The target is a helix-turn-helix transcriptional regulator from an unclassified Chloroflexota bacterium, possibly just one domain of the protein. Its binding site is mostly helical, with neighbouring loops.

Target sequence: MVRTDDARLEQRVQHRGMDEVPVPSSRKREVLELVAAGYATKQIAARLGISTAAVDKHLRQLFRRYGVPNRAALVGAAYRRAHIA

Starting antibody Fv: VH: QVQLVQSGGEVKKPGASVKVSCKASGYTFTNYPISWVRQAPGQGLEWMGWISIKVFYTNYEQKFQGRVTMTTDTSTGTAYMELRSLTSDDTAVYYCARRPGPFNPNHNRRAMDVWGQGTTVTVSS VL: DIQLTQSPDSLAVSLGERATINCKSSQSLLHYVLKENYLAWYQQKPGQPPKLLIYWASTRASGVPDRFSGSGSGTDFTLTISSLQAEDVAVYYCQQSLKLPLTFGGGTKVDIK

In silico complex, binder last:
Amino acid sequence: MVRTDDARLEQRVQHRGMDEVPVPSSRKREVLELVAAGYATKQIAARLGISTAAVDKHLRQLFRRYGVPNRAALVGAAYRRAHIA
Amino acid sequence: QVQLVQSGGEVKKPGASVKVSCKASGYTFTNYPISWVRQAPGQGLEWMGWISIKVFYTNYEQKFQGRVTMTTDTSTGTAYMELRSLTSDDTAVYYCARRPGPFNPNHNRRAMDVWGQGTTVTVSS
Amino acid sequence: DIQLTQSPDSLAVSLGERATINCKSSQSLLHYVLKENYLAWYQQKPGQPPKLLIYWASTRASGVPDRFSGSGSGTDFTLTISSLQAEDVAVYYCQQSLKLPLTFGGGTKVDIK
């Protein structure tokens, strides 16, 4: 069954503060790019030489920065702001 | 058997609109964003914008902003591009093309790996 | 916007000989984090849609013959057809996907001499 959560999530992402979200710092930017490129948490951790716990921490910080609840919403918000391509 | 099949050619007068369809088959439609690319007679390729179904966003190239609307119908696996306020400069072949979307193992290729056959739109008085 | 300049605009090459096409980008296409050059090559035969040949500057797409190869990094890229065949008569386009808007080179027409 296909849910409509994506439409609601996109609306939440487009909500307050999106136009003023700065490009993330170097480590968080690396995590963002790898998430968008389809890397799993373990792959991101291995590629960056950090723990999976550290990747998860960066992801939580990114969710907070973009005002989004999950990876799909994060990727959508980043594309909308052209922070990724 | 992956393919994109587009609607037939159209002749339009200046000021009209055109809506081109792009029917996907052979793959999970929502996993592949659709780009629209046009080619004026004897000219090169021009990216117009794209739409992502899975993460719900669109981006339009600046020159088309305000004149173009890209939509999808997930129940039929069909993408649409509507271009309004046509002029003779809009005479072109219009292509849809897919690329692997987020969370697809091939996402980081960022390449349009399947193209529709093209739809000729002629705008003349 | 990232501008791509292809050269030459056209070339004629004898069957079985090498064809070389250049693409120059106004900005480096090497992604700092992903470590790939986001430059693709497409072939467009007369009356047909474009077909993907190469992505990441040098990786052949599935089903593309070995005679097609891509090279280069940063701002300077090359598509080489090592032994031109009759079916290779086409216009070739480079395309960048590092940044939006996505942009194409102006095309290079390859003909049989």
């Amino acid at each position: 069954m296909v849910r409509t959560d994506d439409a609601r999530l996109e609306q939440r992402v487009q909500h307050r503060g999106m136009d003023e979200v700065p490009v993330p710092s170097s480590r968080k930017r690396e995590v963002l790019e790898l998430v968008a490129a389809g890397y799993a948490t373990k792959q991101i951790a291995a590629r960056l030489g950090i723990s999976t716990a550290a990747v998860d921490k960066h992801l939580r910080q990114l969710f907070r920065r973009y005002g989004v609840p999950n990876r799909a919403a994060l990727v959508g918000a980043a594309y909308r702001r052209a922070h990724i391509a | 058997q992956v393919q994109l099949v587009q609607s037939g050619g159209e002749v339009k007068k200046p000021g009209a609109s055109v809506k081109v369809s792009c029917k996907a088959s052979g793959y999970t439609f929502t996993n592949y964003p659709i780009s629209w690319v046009r080619q004026a007679p004897g000219q090169g390729l021009e990216w117009m914008g794209w739409i992502s179904i899975k993460v719900f966003y669109t981006n339009y190239e600046q020159k088309f902003q305000g004149r173009v609307t890209m939509t999808t119908d997930t129940s039929t696996g069909t993408a649409y591009m509507e271009l309004r306020s046509l002029t003779s400069d809009d005479t072109a072949v219009y292509y849809c093309a897919r690329r692997p979307g987020p969370f697809n193992p091939n996402h980081n290729r960022r390449a349009m790996d399947v193209w529709g056959q093209g739809t000729t739109v002629t705008v003349s008085s | 916007d990232i501008q791509l300049t292809q050269s030459p605009d056209s070339l004629a090459v004898s069957l079985g000989e090498r064809a070389t096409i250049n693409c120059k980008s106004s900005q480096s296409l090497l992604h700092y984090v992903l470590k790939e050059n986001y430059l693709a090559w497409y072939q467009q035969k007369p009356g047909q849609p474009p077909k993907l040949l190469i992505y990441w500057a040098s990786t052949r797409a599935s089903g593309v013959p070995d005679r097609f190869s891509g090279s280069g990094s940063g701002t300077d890229f090359t598509l080489t057809i090592s032994s031109l065949q009759a079916e290779d008569v086409a216009v070739y386009y480079c395309q960048q996907s590092l940044k939006l808007p996505l942009t194409f080179g102006g095309g290079t027409k390859v003909d049989i001499k």

Binder residues are marked HC (heavy chain) or LC (light chain) and numbered sequentially along each chain; unmarked residues are the target's. The site takes in the helical stretches around Glu33, Arg47 and Tyr79, plus loop residues such as Tyr39 and Ala85. Every structure and outcome here is computed, and none has been measured. Each mutant is compared with the parent, the best design so far.

HC Asn108, in CDR-H3, only grazes target Ala37 and Tyr39. Is HC N108H a predicted upgrade?

Result: No, more of a sidegrade. The histidine still just brushes Ala37, probably too lightly to matter. Small gains elsewhere at Tyr79 make no net difference, and the parent stays.

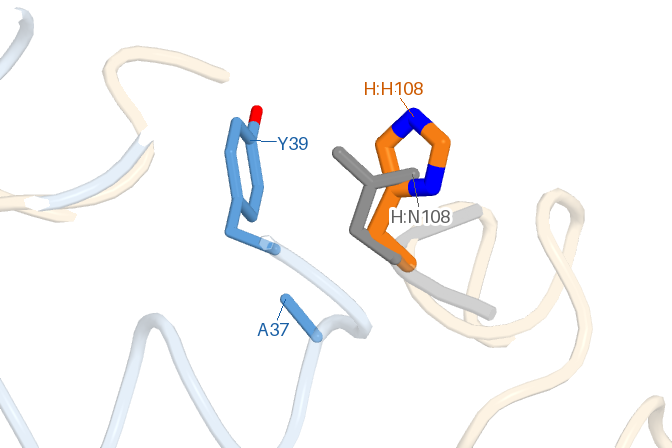
HC N108H near Ala37 and Tyr39, with the old side chain gray, the new one orange and target residues blue. Here and below, any dashes link polar atoms that lie close in one sampled model; a bond that most other predictions lack is treated as absent in the text.

HC Phe56, in CDR-H2, has no lasting contact, while LC His31, in CDR-L1, packs against and hydrogen-bonds to target Glu33. What is the verdict on HC F56H with LC H31K: tighter, looser or the same predicted binding?

Result: Looser. The binder shifts, the HC His56 backbone hydrogen-bonds to Arg80, and LC Lys31 forms a salt bridge with Glu33. A new charge pair evidently guarantees nothing, though neither edit can be blamed alone.

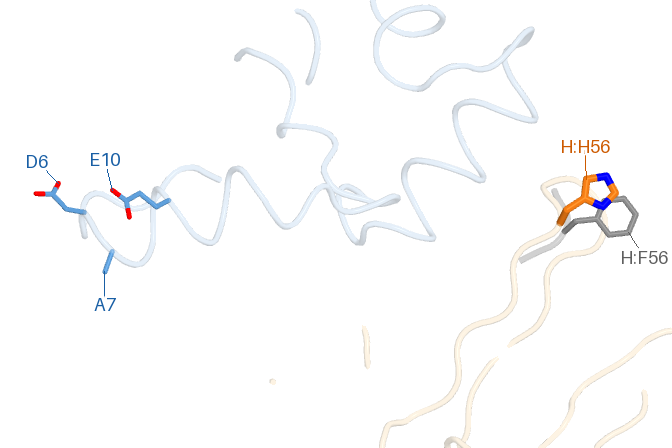
HC F56H, shown with target Asp6, Ala7 and Glu10.

HC Phe103, in CDR-H3, lies against target Arg71, Ala72 and Val75. Would ordering HC F103Y give you a better binder, by prediction?

Result: No, a worse one. The tyrosine keeps only Ala72. Its hydroxyl probably fits poorly on this largely nonpolar patch.

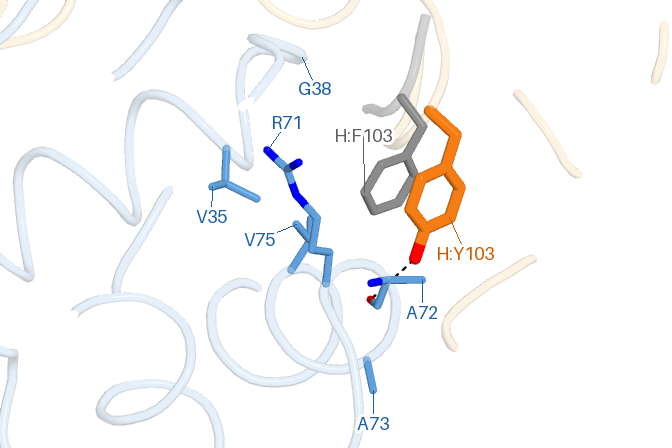
HC F103Y among target residues including Arg71, Ala72 and Val75.

HC Tyr57, in CDR-H2, rests on target Tyr79. Is modelled binding tighter or looser after HC Y57R?

Result: Neither, really, so the parent stays. The arginine packs on Arg80 and hydrogen-bonds to its backbone. The binder moves, and HC Phe103 loses Arg71 and Val75, so gains and losses may cancel.

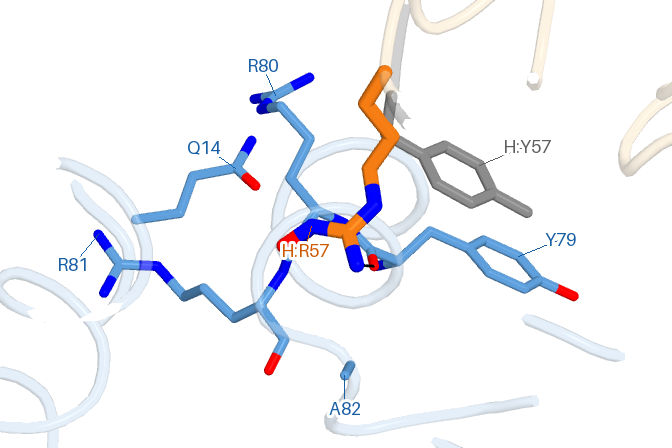
HC Y57R near Tyr79 and Arg80, with the old binder overlaid on the new pose.

LC Leu34, in CDR-L1, hydrogen-bonds through its backbone to target Arg47. Would you keep the LC L34D mutant or drop it?

Result: Drop it; predicted binding suffers. The aspartate hardly reaches Arg47, the pose changes, and neighbouring LC Val33 also loses its backbone bond to that arginine. Arg47 seems to need a well-placed backbone more than an opposite charge.

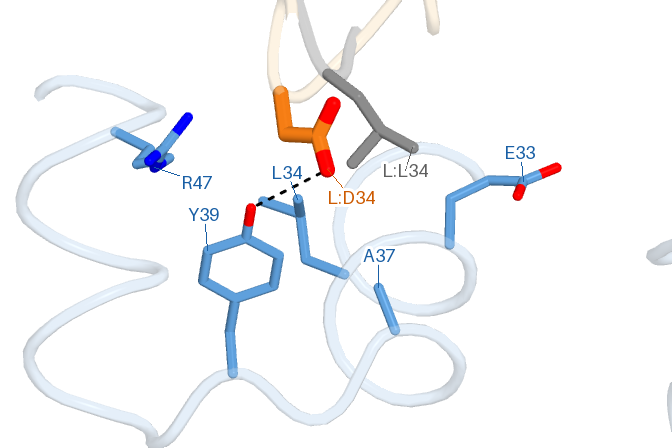
LC L34D with target residues including Ala37, Tyr39 and Arg47.

LC Val33 nestles against target Glu30, Glu33 and Leu34, with its backbone bonded to Arg47. Is LC V33R worth pursuing for binding?

Result: No, it is predicted to bind worse. The mutant cannot be placed reliably, so its contacts are unknown. Despite the nearby glutamates, arginine may be too long for the spot valine fills.

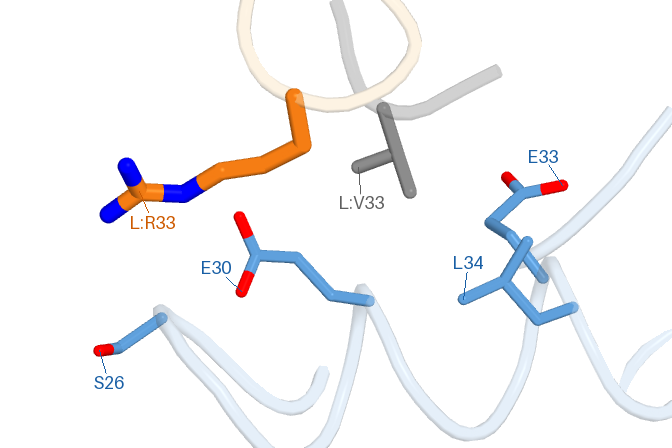
LC V33R near target Ser26, Glu30, Glu33 and Leu34.

HC Phe56 still has no regular partner on the target. Is HC F56D an upgrade in the model?

Result: No, a sidegrade that leaves the parent in place. The binder repositions and the aspartate merely skims Arg80. Neither side chain appears to contribute much.

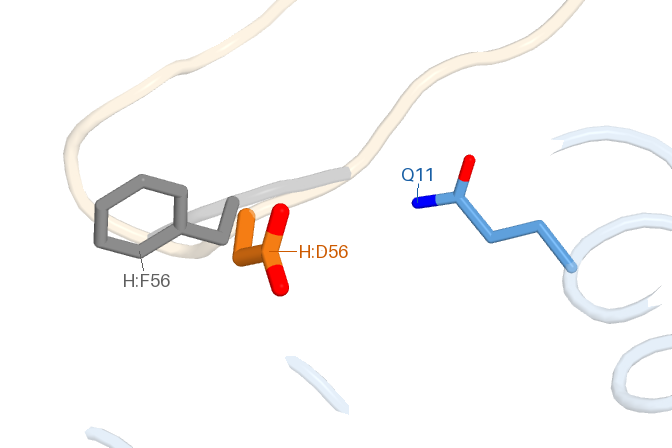
HC F56D near target Gln11, with the old binder overlaid on the new pose.

HC Arg99, in CDR-H3, lightly touches target Tyr79 and Ala85. What is your verdict on HC R99G: tighter, looser or the same?

Result: The same, as computed, and the parent stands. Glycine makes no lasting contact. In a shifted pose, HC His107 loses its hydrogen bonds to Ala36 and Tyr79, perhaps offset by HC Pro102 settling on Ala36 and LC Leu34 on Ala37.

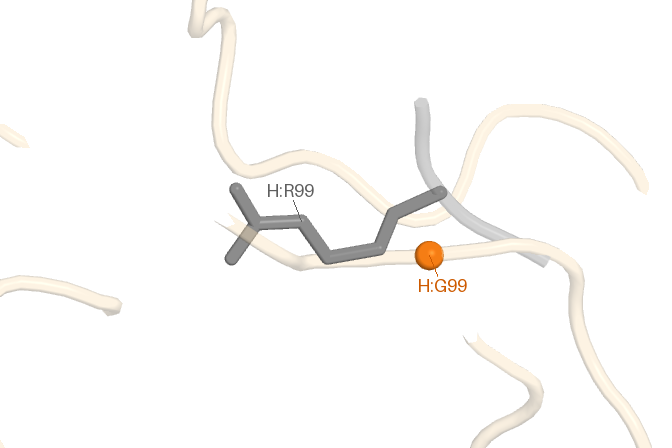
HC R99G, with the old binder overlaid on the new pose and no target residue close enough to draw.

HC Tyr57 leans on target Tyr79. Would ordering HC Y57F be expected to give you a better binder?

Result: Yes, a better one, and it becomes the parent. Phenylalanine packs on both Tyr79 and Arg80, and HC Asn59 gains hydrogen bonds to their backbones, although HC Phe103 loses Arg71. Without its hydroxyl, the ring may sit more snugly at this helix end.

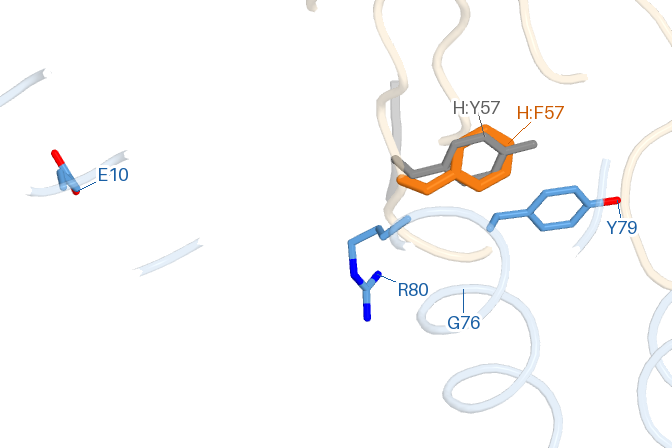
HC Y57F with target residues including Gly76, Tyr79 and Arg80.

HC Phe57 now spans target Tyr79 and Arg80. Is predicted binding tighter or looser after HC F57L?

Result: Looser. Leucine touches the same residues, but HC Asn59 loses its bonds to them and LC Val33 leaves target Leu34. Being nonpolar is apparently not enough; the flat ring may seat the loop better.

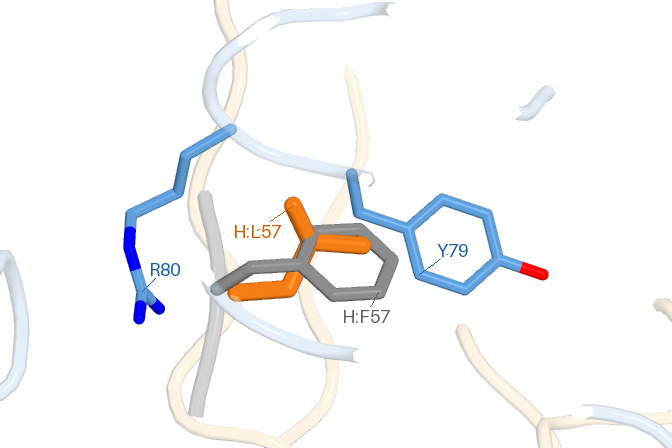
HC F57L beside Tyr79 and Arg80, with the old binder overlaid on the new pose.

HC Phe57 covers target Tyr79 and Arg80, while LC Ser97, in CDR-L3, just brushes Ala85. Would you keep or drop HC F57K with LC S97D?

Result: Drop it; predicted binding suffers badly. The lysine holds only Arg80, and the aspartate finds no partner. As the binder moves, HC Trp50 loses Tyr79 and Ala85, and HC Asn59 its bond to Tyr79. Lost aromatic packing could contribute, but the edits' effects cannot be separated.

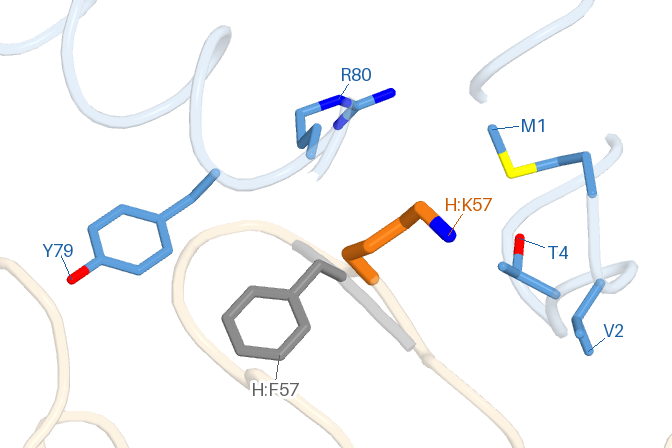
HC F57K near target residues including Tyr79 and Arg80, with the old binder overlaid on the new pose.

In the current parent, the HC Phe56 backbone hydrogen-bonds to target Arg80. Is HC F56G worth pursuing?

Result: Yes, it is predicted to bind better and is the new parent. Glycine keeps the bond, which needs no side chain. The pose adjusts: HC Val55 trades Gly76 for Tyr79, HC Arg99 bonds to the Ala85 backbone, and HC Phe103 leaves Ala72 and Val75. Since aspartate changed little in the earlier parent, glycine's flexibility may matter more than removing the ring.

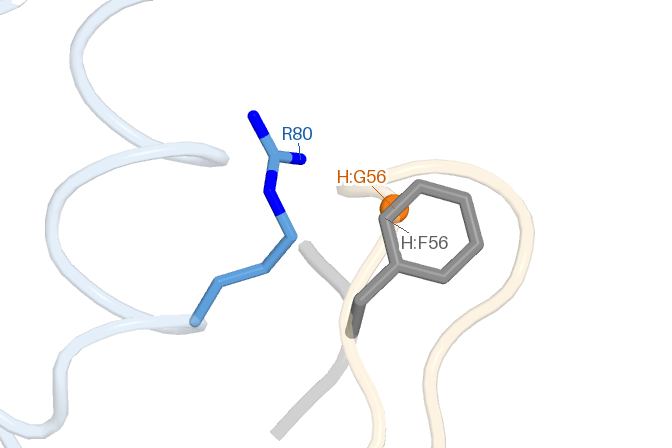
HC F56G beside target Arg80.

HC Val55, in CDR-H2, packs against target Val75 and Tyr79, and HC Asn108 grazes Ala37. Is HC V55L with HC N108F a predicted upgrade?

Result: No, a downgrade. In an altered pose, the leucine keeps only Tyr79 and the phenylalanine packs on Ala37. Either larger side chain could be responsible.

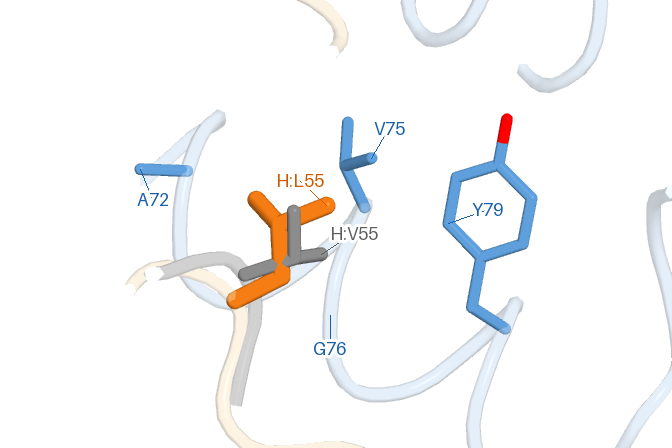
HC V55L with target Ala72, Val75, Gly76 and Tyr79.

HC Phe57 still sits on target Tyr79 and Arg80. What is the verdict on HC F57Y, restoring the original residue: tighter, looser or the same?

Result: Looser, in the model. Tyrosine reaches the same partners, but the binder shifts and HC Val55 exchanges Val75 for Gly76. The contacts do not clearly explain the loss, yet phenylalanine now beats tyrosine in two backgrounds.

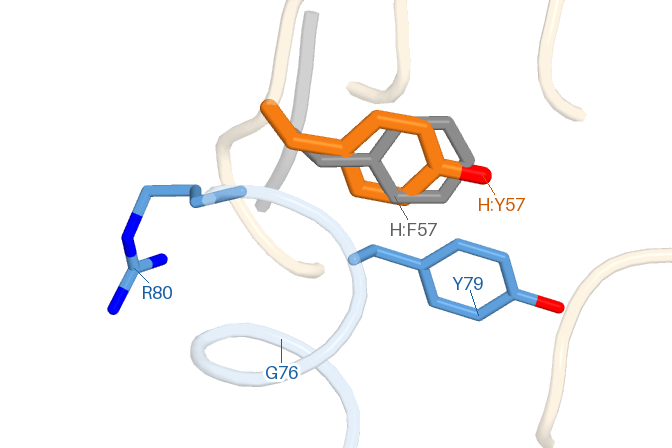
HC F57Y with target Gly76, Tyr79 and Arg80.

HC Asn108 remains at the edge of target Ala37. Would ordering HC N108F alone give you a better predicted binder?

Result: No, a worse one. The ring packs on Ala37, but the binder moves, HC His107 loses its bond to the Ala36 backbone, and HC Val55 leaves Tyr79. Unlike the smaller, more polar histidine, phenylalanine may unsettle the loop. This edit could account for the earlier loss alongside HC V55L.

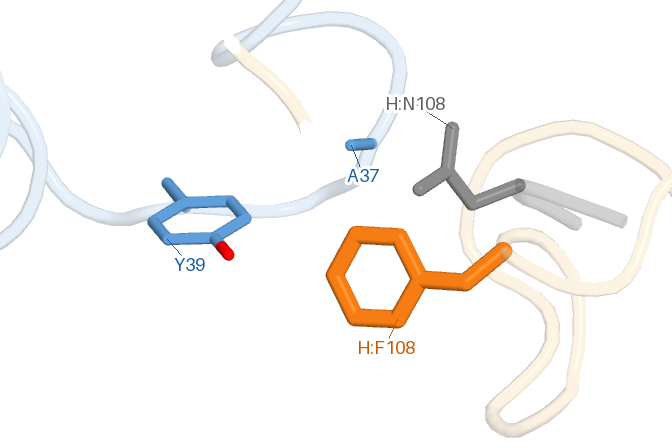
HC N108F near target Ala37 and Tyr39.

HC Val55 contacts target Val75 and Tyr79, while HC Arg109, in CDR-H3, has no lasting contact. Is computed binding tighter or looser after HC V55L with HC R109Y?

Result: Tighter, and both edits are kept. The leucine packs on Tyr79, and the tyrosine stays off the target. In the new pose, HC Phe103 regains Val75 and pairs backbone to backbone with Ala36, as HC Asn104 does with Ala37. HC His107 loses its hydrogen bonds, and HC Arg99 its bond to Ala85. A reseated CDR-H3 may explain the gain, but neither edit earns the credit alone.

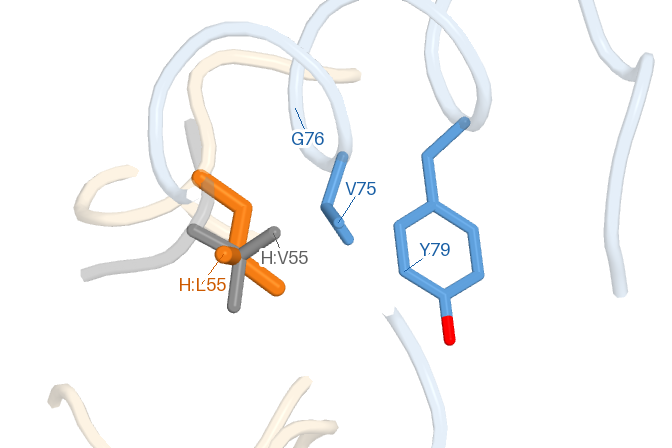
HC V55L with target Val75, Gly76 and Tyr79.

This mutant, carrying HC V55L, F56G, Y57F and R109Y, is the best overall. It is predicted to bind far better than the start, with a confidently modelled interface.

Final sequence: VH: QVQLVQSGGEVKKPGASVKVSCKASGYTFTNYPISWVRQAPGQGLEWMGWISIKLGFTNYEQKFQGRVTMTTDTSTGTAYMELRSLTSDDTAVYYCARRPGPFNPNHNYRAMDVWGQGTTVTVSS VL: DIQLTQSPDSLAVSLGERATINCKSSQSLLHYVLKENYLAWYQQKPGQPPKLLIYWASTRASGVPDRFSGSGSGTDFTLTISSLQAEDVAVYYCQQSLKLPLTFGGGTKVDIK

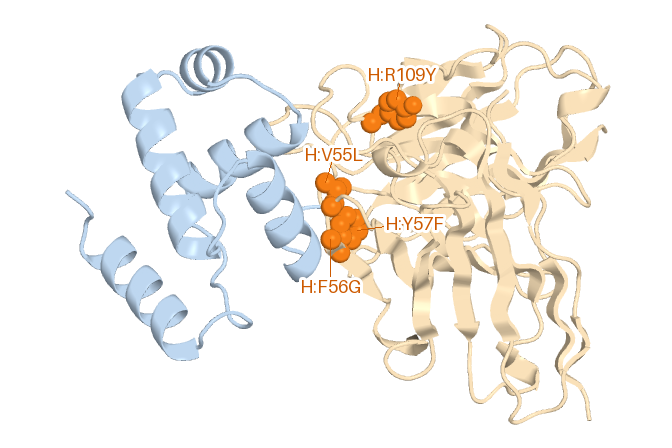
The whole final complex, with the target pale blue, the binder pale orange and side chains that differ from the start as orange spheres.

For this target, the predictions favor nonpolar packing around Tyr79, supplied by HC Trp50, Leu55, Phe57 and Pro102 of that chain. Phenylalanine does best at HC position 57, beside a flexible HC Gly56, while HC Asn59 bonds to the Tyr79 and Arg80 backbones. HC Phe103 covers Val75, and the CDR-H3 backbone pairs with Ala36 and Ala37. Glu33 takes a salt bridge from HC Arg110 and a hydrogen bond from LC His31, while compact LC Val33 and LC Leu34 offer their backbones to Arg47.

The predictions disfavor a hydroxyl on the ring at HC position 57 or 103, leucine at HC 57, phenylalanine at HC 108, and charges placed at LC 33 or 34 just because an opposite charge lies nearby.